Engineer: The target is a LexA repressor DNA-binding domain-containing protein from Lentibacillus.

Target sequence: MQLSDFERKLVTILKHNNKKGKVPSIRELEVRSGHSSDEIQKSVNDLINRNWIEENNGEWIVKNKLF

Starting minibinder: SDEELDEIVKKLLYIWEVKDDLEKVEKILKSMPIETVRELVSFMKKIIEEGKEEEYGMQFEDFLYFVDDVLDKIEKEQ

Structure prediction before any mutation:
Amino acid sequence: MQLSDFERKLVTILKHNNKKGKVPSIRELEVRSGHSSDEIQKSVNDLINRNWIEENNGEWIVKNKLF
Amino acid sequence: SDEELDEIVKKLLYIWEVKDDLEKVEKILKSMPIETVRELVSFMKKIIEEGKEEEYGMQFEDFLYFVDDVLDKIEKEQ
């Protein structure tokens, strides 16, 4: 299943920040994506269910083998 | 030239930020000479080094990440 353009944007943001040891907050994601927290949360939940993202201690980490 | 690179960045960033059309940005980048894409990445990195990314908006650094990822794809296909 291919990622939507918005999902690709979220994964891009998260992946590069995870490589720096950082996980952006949902407020940071709102600013950096231009989308609401509700839209971000829905997309992240879908990405988690599809194993693109893992949630650890309230933090979102991109699983690196899906690129 | 820097003026030409600036114009390309602004056009592609608009598509990325306003249209959320990452597929179109990727297709455009893949249609360019690879040397031009390398120059775009270098230009955008220089903007960040000089602290000028605010002139392009809040999504500029993430846009650079995407362009750099696309460049990596192009280079692997060489």

Analyst: All structures and binding outcomes here are computed predictions, with no affinity measurements behind them.

Engineer: The first step is Asp20 to Gly, in a binder loop. The aspartate forms a salt bridge with target Lys9, and touches and hydrogen-bonds to target His35.

Analyst: Predicted binding holds steady, so the parent stays. Glycine only grazes target Asp5, suggesting that aspartate's contacts add little net benefit.

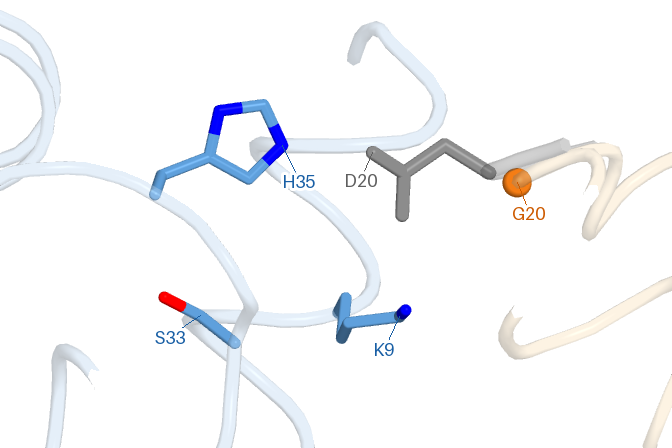
Asp20 to Gly near target Lys9, Ser33 and His35, with the old side chain gray, the new one orange and target residues blue. Here and below, any dashes link polar atoms that lie close in one sampled model; the text follows the consensus of the predictions, so the two can differ.

Engineer: What about Leu22 to Tyr? This binder leucine, in helix 2, rests against the target's Asp5, Arg8 and Lys9.

Analyst: That is expected to hurt badly. No reliable binding arrangement emerges, perhaps because the ring is too bulky for the space leucine fills.

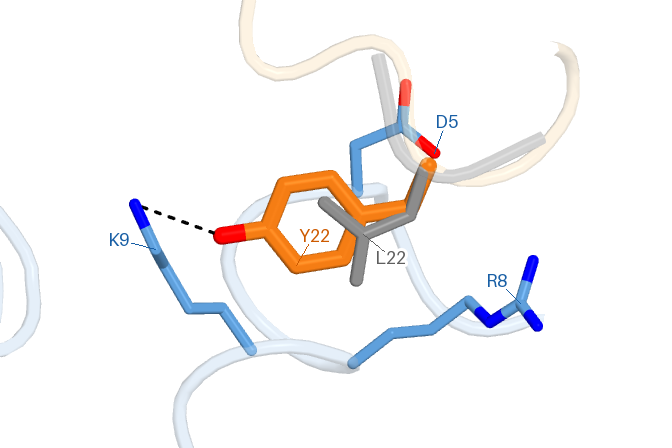
Leu22 to Tyr beside target Asp5, Arg8 and Lys9.

Engineer: And Gln59 to Tyr, in binder helix 5? The glutamine hydrogen-bonds to the target's Lys9 and Arg32 backbone, and lies against its Arg32 and Ser33.

Analyst: It is a far poorer predicted binder, and its placement is uncertain. Tyrosine probably cannot reproduce the amide's paired hydrogen bonds.

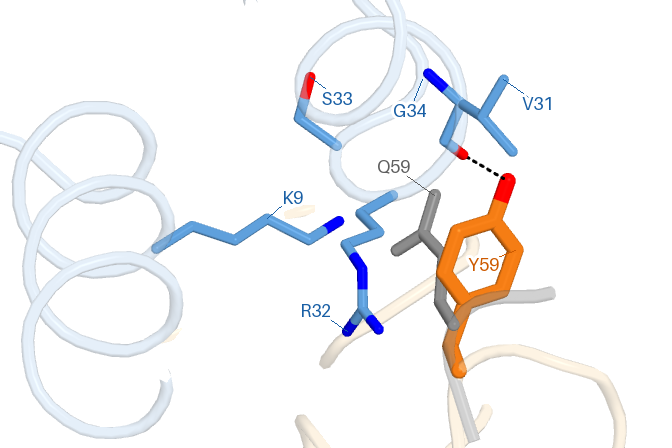
Gln59 to Tyr with target Lys9 and Val31 through Gly34.

Engineer: Binder Glu17, in helix 1, just brushes target Lys9. What does Glu17 to Thr do?

Analyst: Little change is expected. Threonine's contact is equally faint, although binder Tyr65 picks up target Thr12 and Lys15.

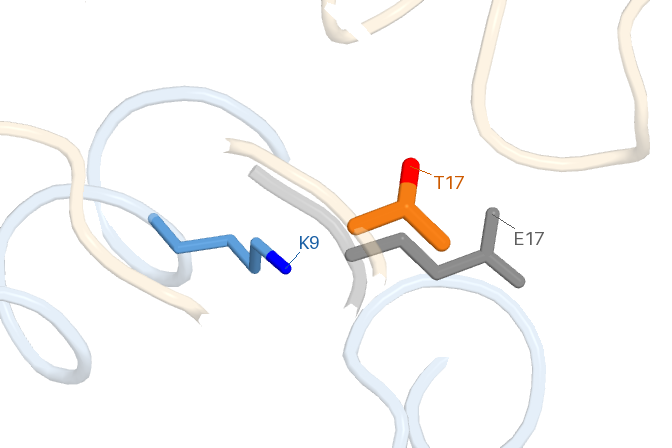
Glu17 to Thr near target Lys9.

Engineer: How about Met58 to Gln, where a binder loop leans on target Val31?

Analyst: The prediction is about level. Glutamine also reaches Val31, so a polar side chain of similar length seems sufficient.

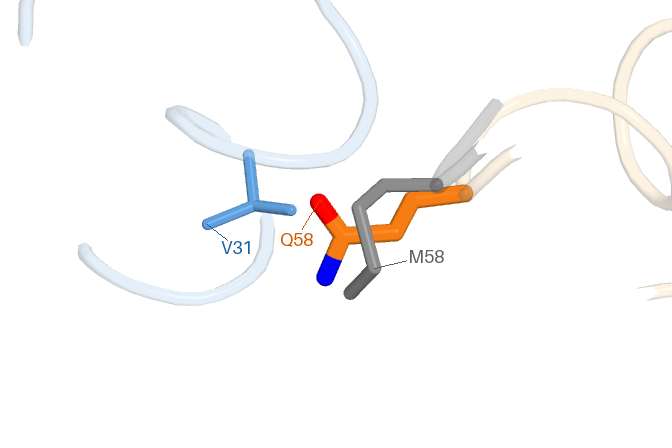
Met58 to Gln beside target Val31.

Engineer: Suppose the binder's Glu17, with its faint touch on target Lys9, goes to Ala.

Analyst: Again, no real difference is predicted. A backbone hydrogen bond to Lys9 appears, while binder Asp69 loses its salt bridge to target Lys15. The side chain at 17 seems unimportant.

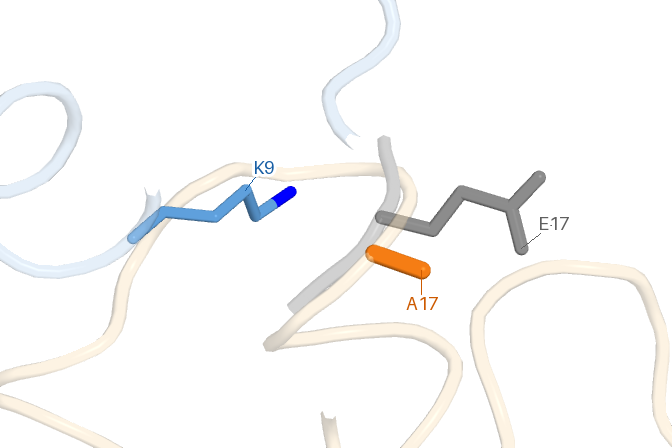
Glu17 to Ala near target Lys9.

Engineer: Next is Glu26 to Pro in binder helix 2. The glutamate forms a salt bridge with target Arg8.

Analyst: This mutation is expected to hurt. Proline makes no lasting target contact, and binder Leu22 and Glu23 lose hold of target Asp5. Proline lacks a backbone hydrogen-bond donor, so it may distort the helix.

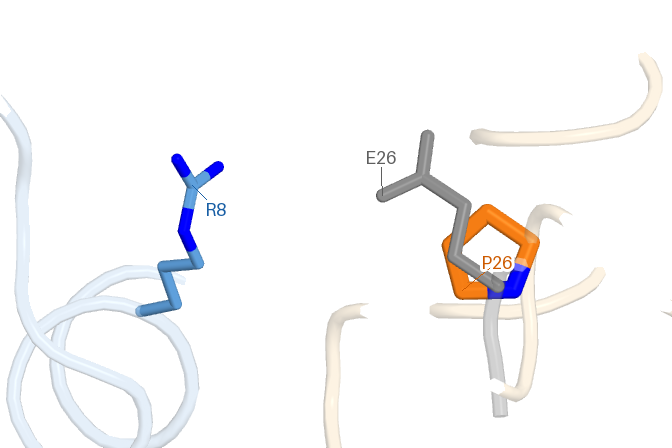
Glu26 to Pro near target Arg8.

Engineer: What about Tyr65 to Phe, in binder helix 5? Tyrosine lies against target His16 and hydrogen-bonds to target Lys20.

Analyst: That gives a better predicted binder, which becomes the parent. Phenylalanine meets the target's Thr12, Lys15, His16 and Lys19, and binder Trp16 and Phe66 also reach Thr12. Without its hydroxyl, the ring may settle more easily against the lysines' hydrocarbon stems.

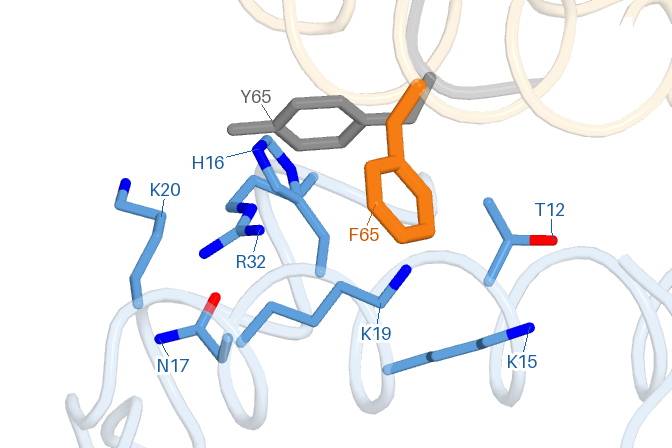
Tyr65 to Phe among target Thr12, Lys15, His16, Asn17, Lys19, Lys20 and Arg32.

Engineer: On that parent, consider Gln59 to Gly. The binder's glutamine still hydrogen-bonds to target Lys9 and the backbone of target Arg32.

Analyst: Predicted binding falls sharply. Glycine hardly reaches Arg32, and both bonds vanish. With large and tiny replacements both faring poorly, the amide's fit probably matters.

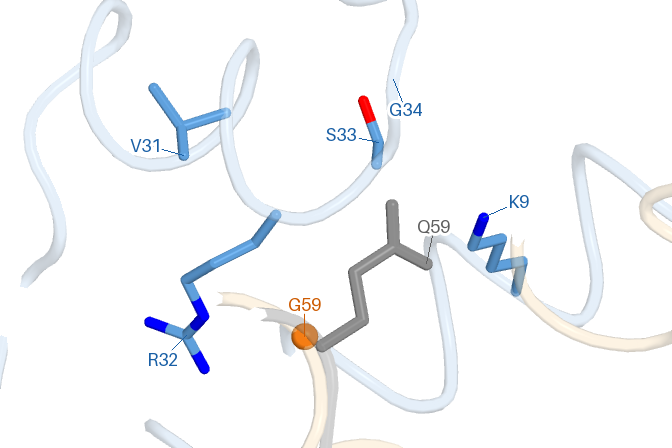
Gln59 to Gly with target Lys9 and Val31 through Gly34.

Engineer: Binder Asp69, in helix 5, pairs with target Lys15. What follows from Asp69 to Ala?

Analyst: It should neither help nor hurt predicted binding. Alanine touches target Phe67, and binder Lys73 no longer sits near target Arg8. The salt bridge may be dispensable, or these changes may offset its loss.

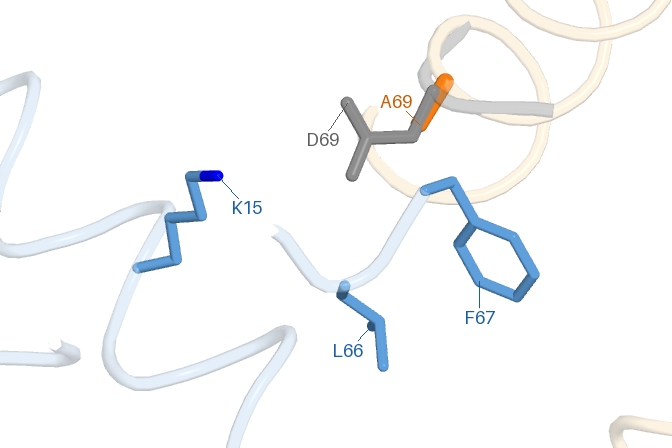
Asp69 to Ala near target Lys15, Leu66 and Phe67.

Engineer: And Asp20 to Glu? The binder's aspartate still has its salt bridge to target Lys9 and hydrogen bond to target His35.

Analyst: This is expected to help, and it is carried forward. Glutamate keeps both bonds and nestles against the target's Phe6, Lys9 and His35, while binder Glu23 gains a salt bridge to target Arg8. Since glycine was neutral, the gain plausibly comes from the extra reach and packing.

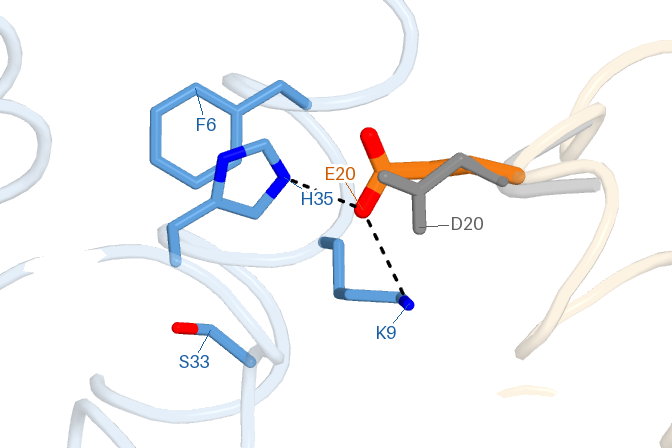
Asp20 to Glu with target Phe6, Lys9, Ser33 and His35.

Engineer: Next door in the loop, binder Asp21 sits near the similarly charged target Asp5. How does Asp21 to Arg fare?

Analyst: It makes a much poorer predicted binder. Arginine scarcely meets Asp5, and binder Glu20 loses target Phe6. The contacts don't fully explain the drop, but aspartate may stabilize the loop leading into helix 2.

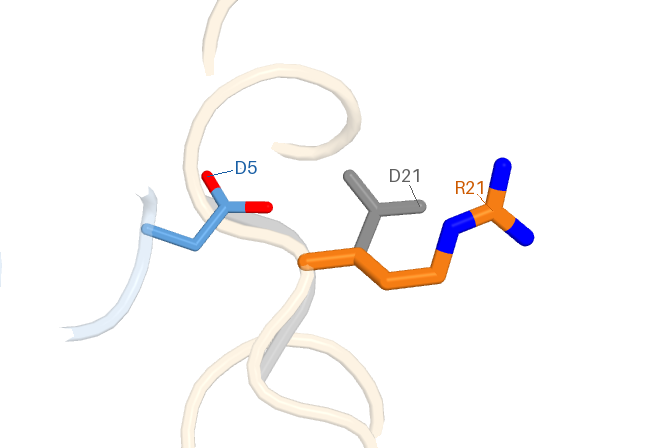
Asp21 to Arg near target Asp5.

Engineer: What about Phe66 to Leu in binder helix 5, where the ring covers target Arg8 and Thr12?

Analyst: The mutation is expected to hurt. Leucine keeps Thr12 and reaches target Phe67, but gives up Arg8. Binder Glu20 and Leu22 also slip off target Phe6 and Asp5, respectively, so the larger ring may help seat the binder.

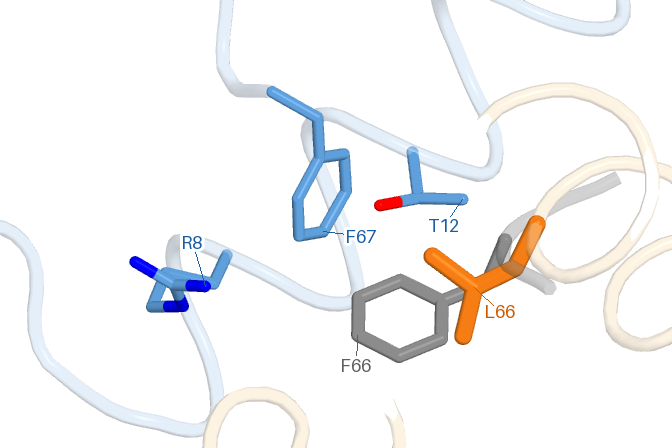
Phe66 to Leu with target Arg8, Thr12 and Phe67.

Engineer: Then Val70 to Arg, in the same helix? This binder valine has no consistent target contact.

Analyst: Predicted binding barely moves. Arginine finds no partner either, and other contacts shift around target Arg8 and Thr12 without apparent benefit.

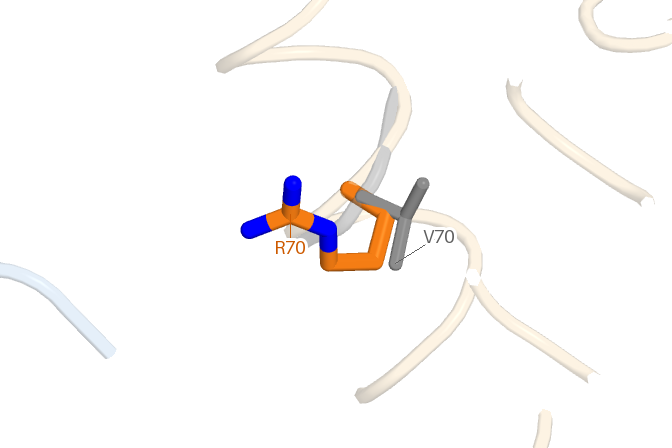
Val70 to Arg, with no target residue close enough to be drawn.

Engineer: Further along, binder Lys73 puts a positive charge near target Arg8. What does Lys73 to Tyr do?

Analyst: The result is a better predicted binder and the new parent. Tyrosine lies against target Phe67, as do binder Glu26, Phe66 and Asp69, though Glu23 and Phe66 let go of target Arg8. Aromatic packing probably contributes, because earlier steps that separated the like charges brought no gain.

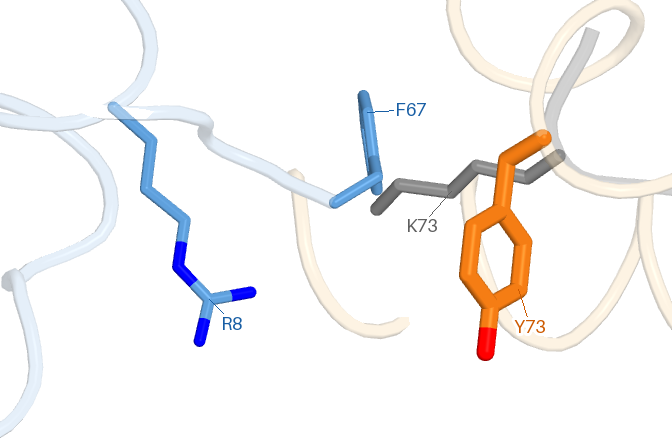
Lys73 to Tyr near target Arg8 and Phe67.

Engineer: Binder Glu26 now pairs with target Arg8 and touches target Phe67. How about Glu26 to Ile?

Analyst: Binding is predicted to stay much the same. Isoleucine keeps the Phe67 contact, and binder Glu23 takes over the salt bridge. That fits the idea that proline's trouble came from the backbone.

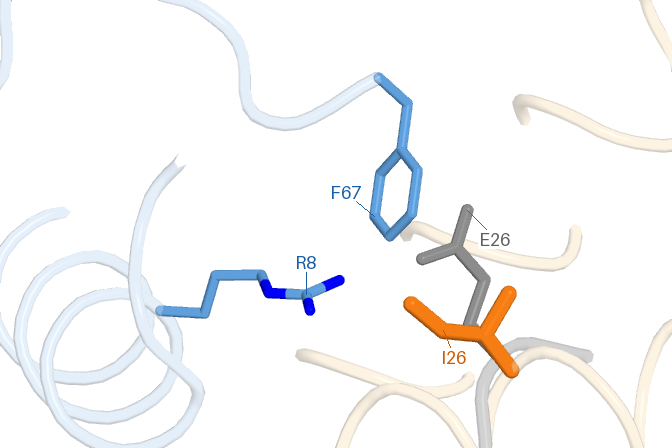
Glu26 to Ile near target Arg8 and Phe67.

Engineer: And Glu23 to Gly, in binder helix 2? The glutamate's contact is a backbone hydrogen bond to target Asp5.

Analyst: No meaningful change is expected, and the parent stays. Glycine keeps that bond, which evidently needs no glutamate side chain.

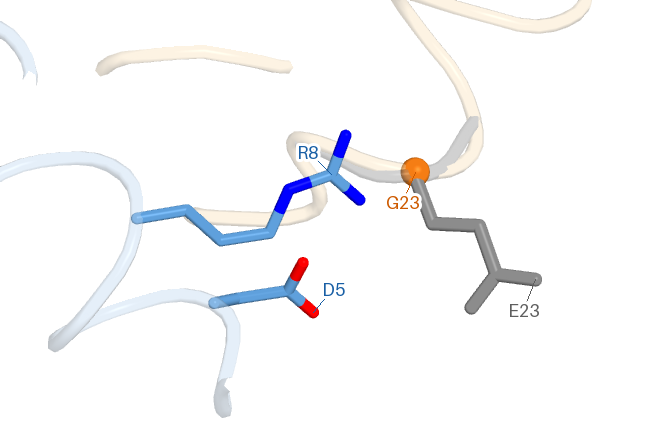
Glu23 to Gly near target Asp5 and Arg8.

Engineer: Which design comes out best?

Analyst: The one combining Tyr65 to Phe, Asp20 to Glu and Lys73 to Tyr. It is a far better predicted binder than the start, with a confidently modelled interface.

Its sequence is: SDEELDEIVKKLLYIWEVKEDLEKVEKILKSMPIETVRELVSFMKKIIEEGKEEEYGMQFEDFLFFVDDVLDYIEKEQ

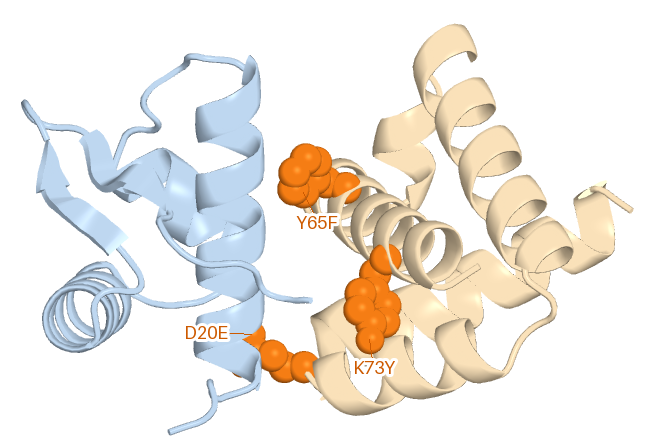
The whole final complex, with the target pale blue, the binder pale orange and side chains that differ from the start as orange spheres.

Engineer: So what does this target want from a binder?

Analyst: The predictions favor compact, hydrophobic Leu22 against the target's Asp5, Arg8 and Lys9, and the amide of Gln59 bridging the target's Lys9 and Arg32 backbone. They prefer the longer acid, glutamate, at binder position 20, reaching target Phe6, Lys9 and His35. Along helix 5 they favor aromatic rings: Phe65 on target Lys15, His16 and Lys19, Phe66 on target Thr12 and Phe67, and Tyr73 on target Phe67.

Binder Trp16 on target Lys9 and binder Asp62 on target Ile13, His16 and Arg32 also line the interface, but are untested. Binder positions 17, 23, 58, 69 and 70 tolerate the replacements tried, and 26 accepts isoleucine. The predictions argue against tyrosine at 22, tyrosine or glycine at 59, proline at 26, leucine at 66, and arginine at 21, even though its charge looks complementary.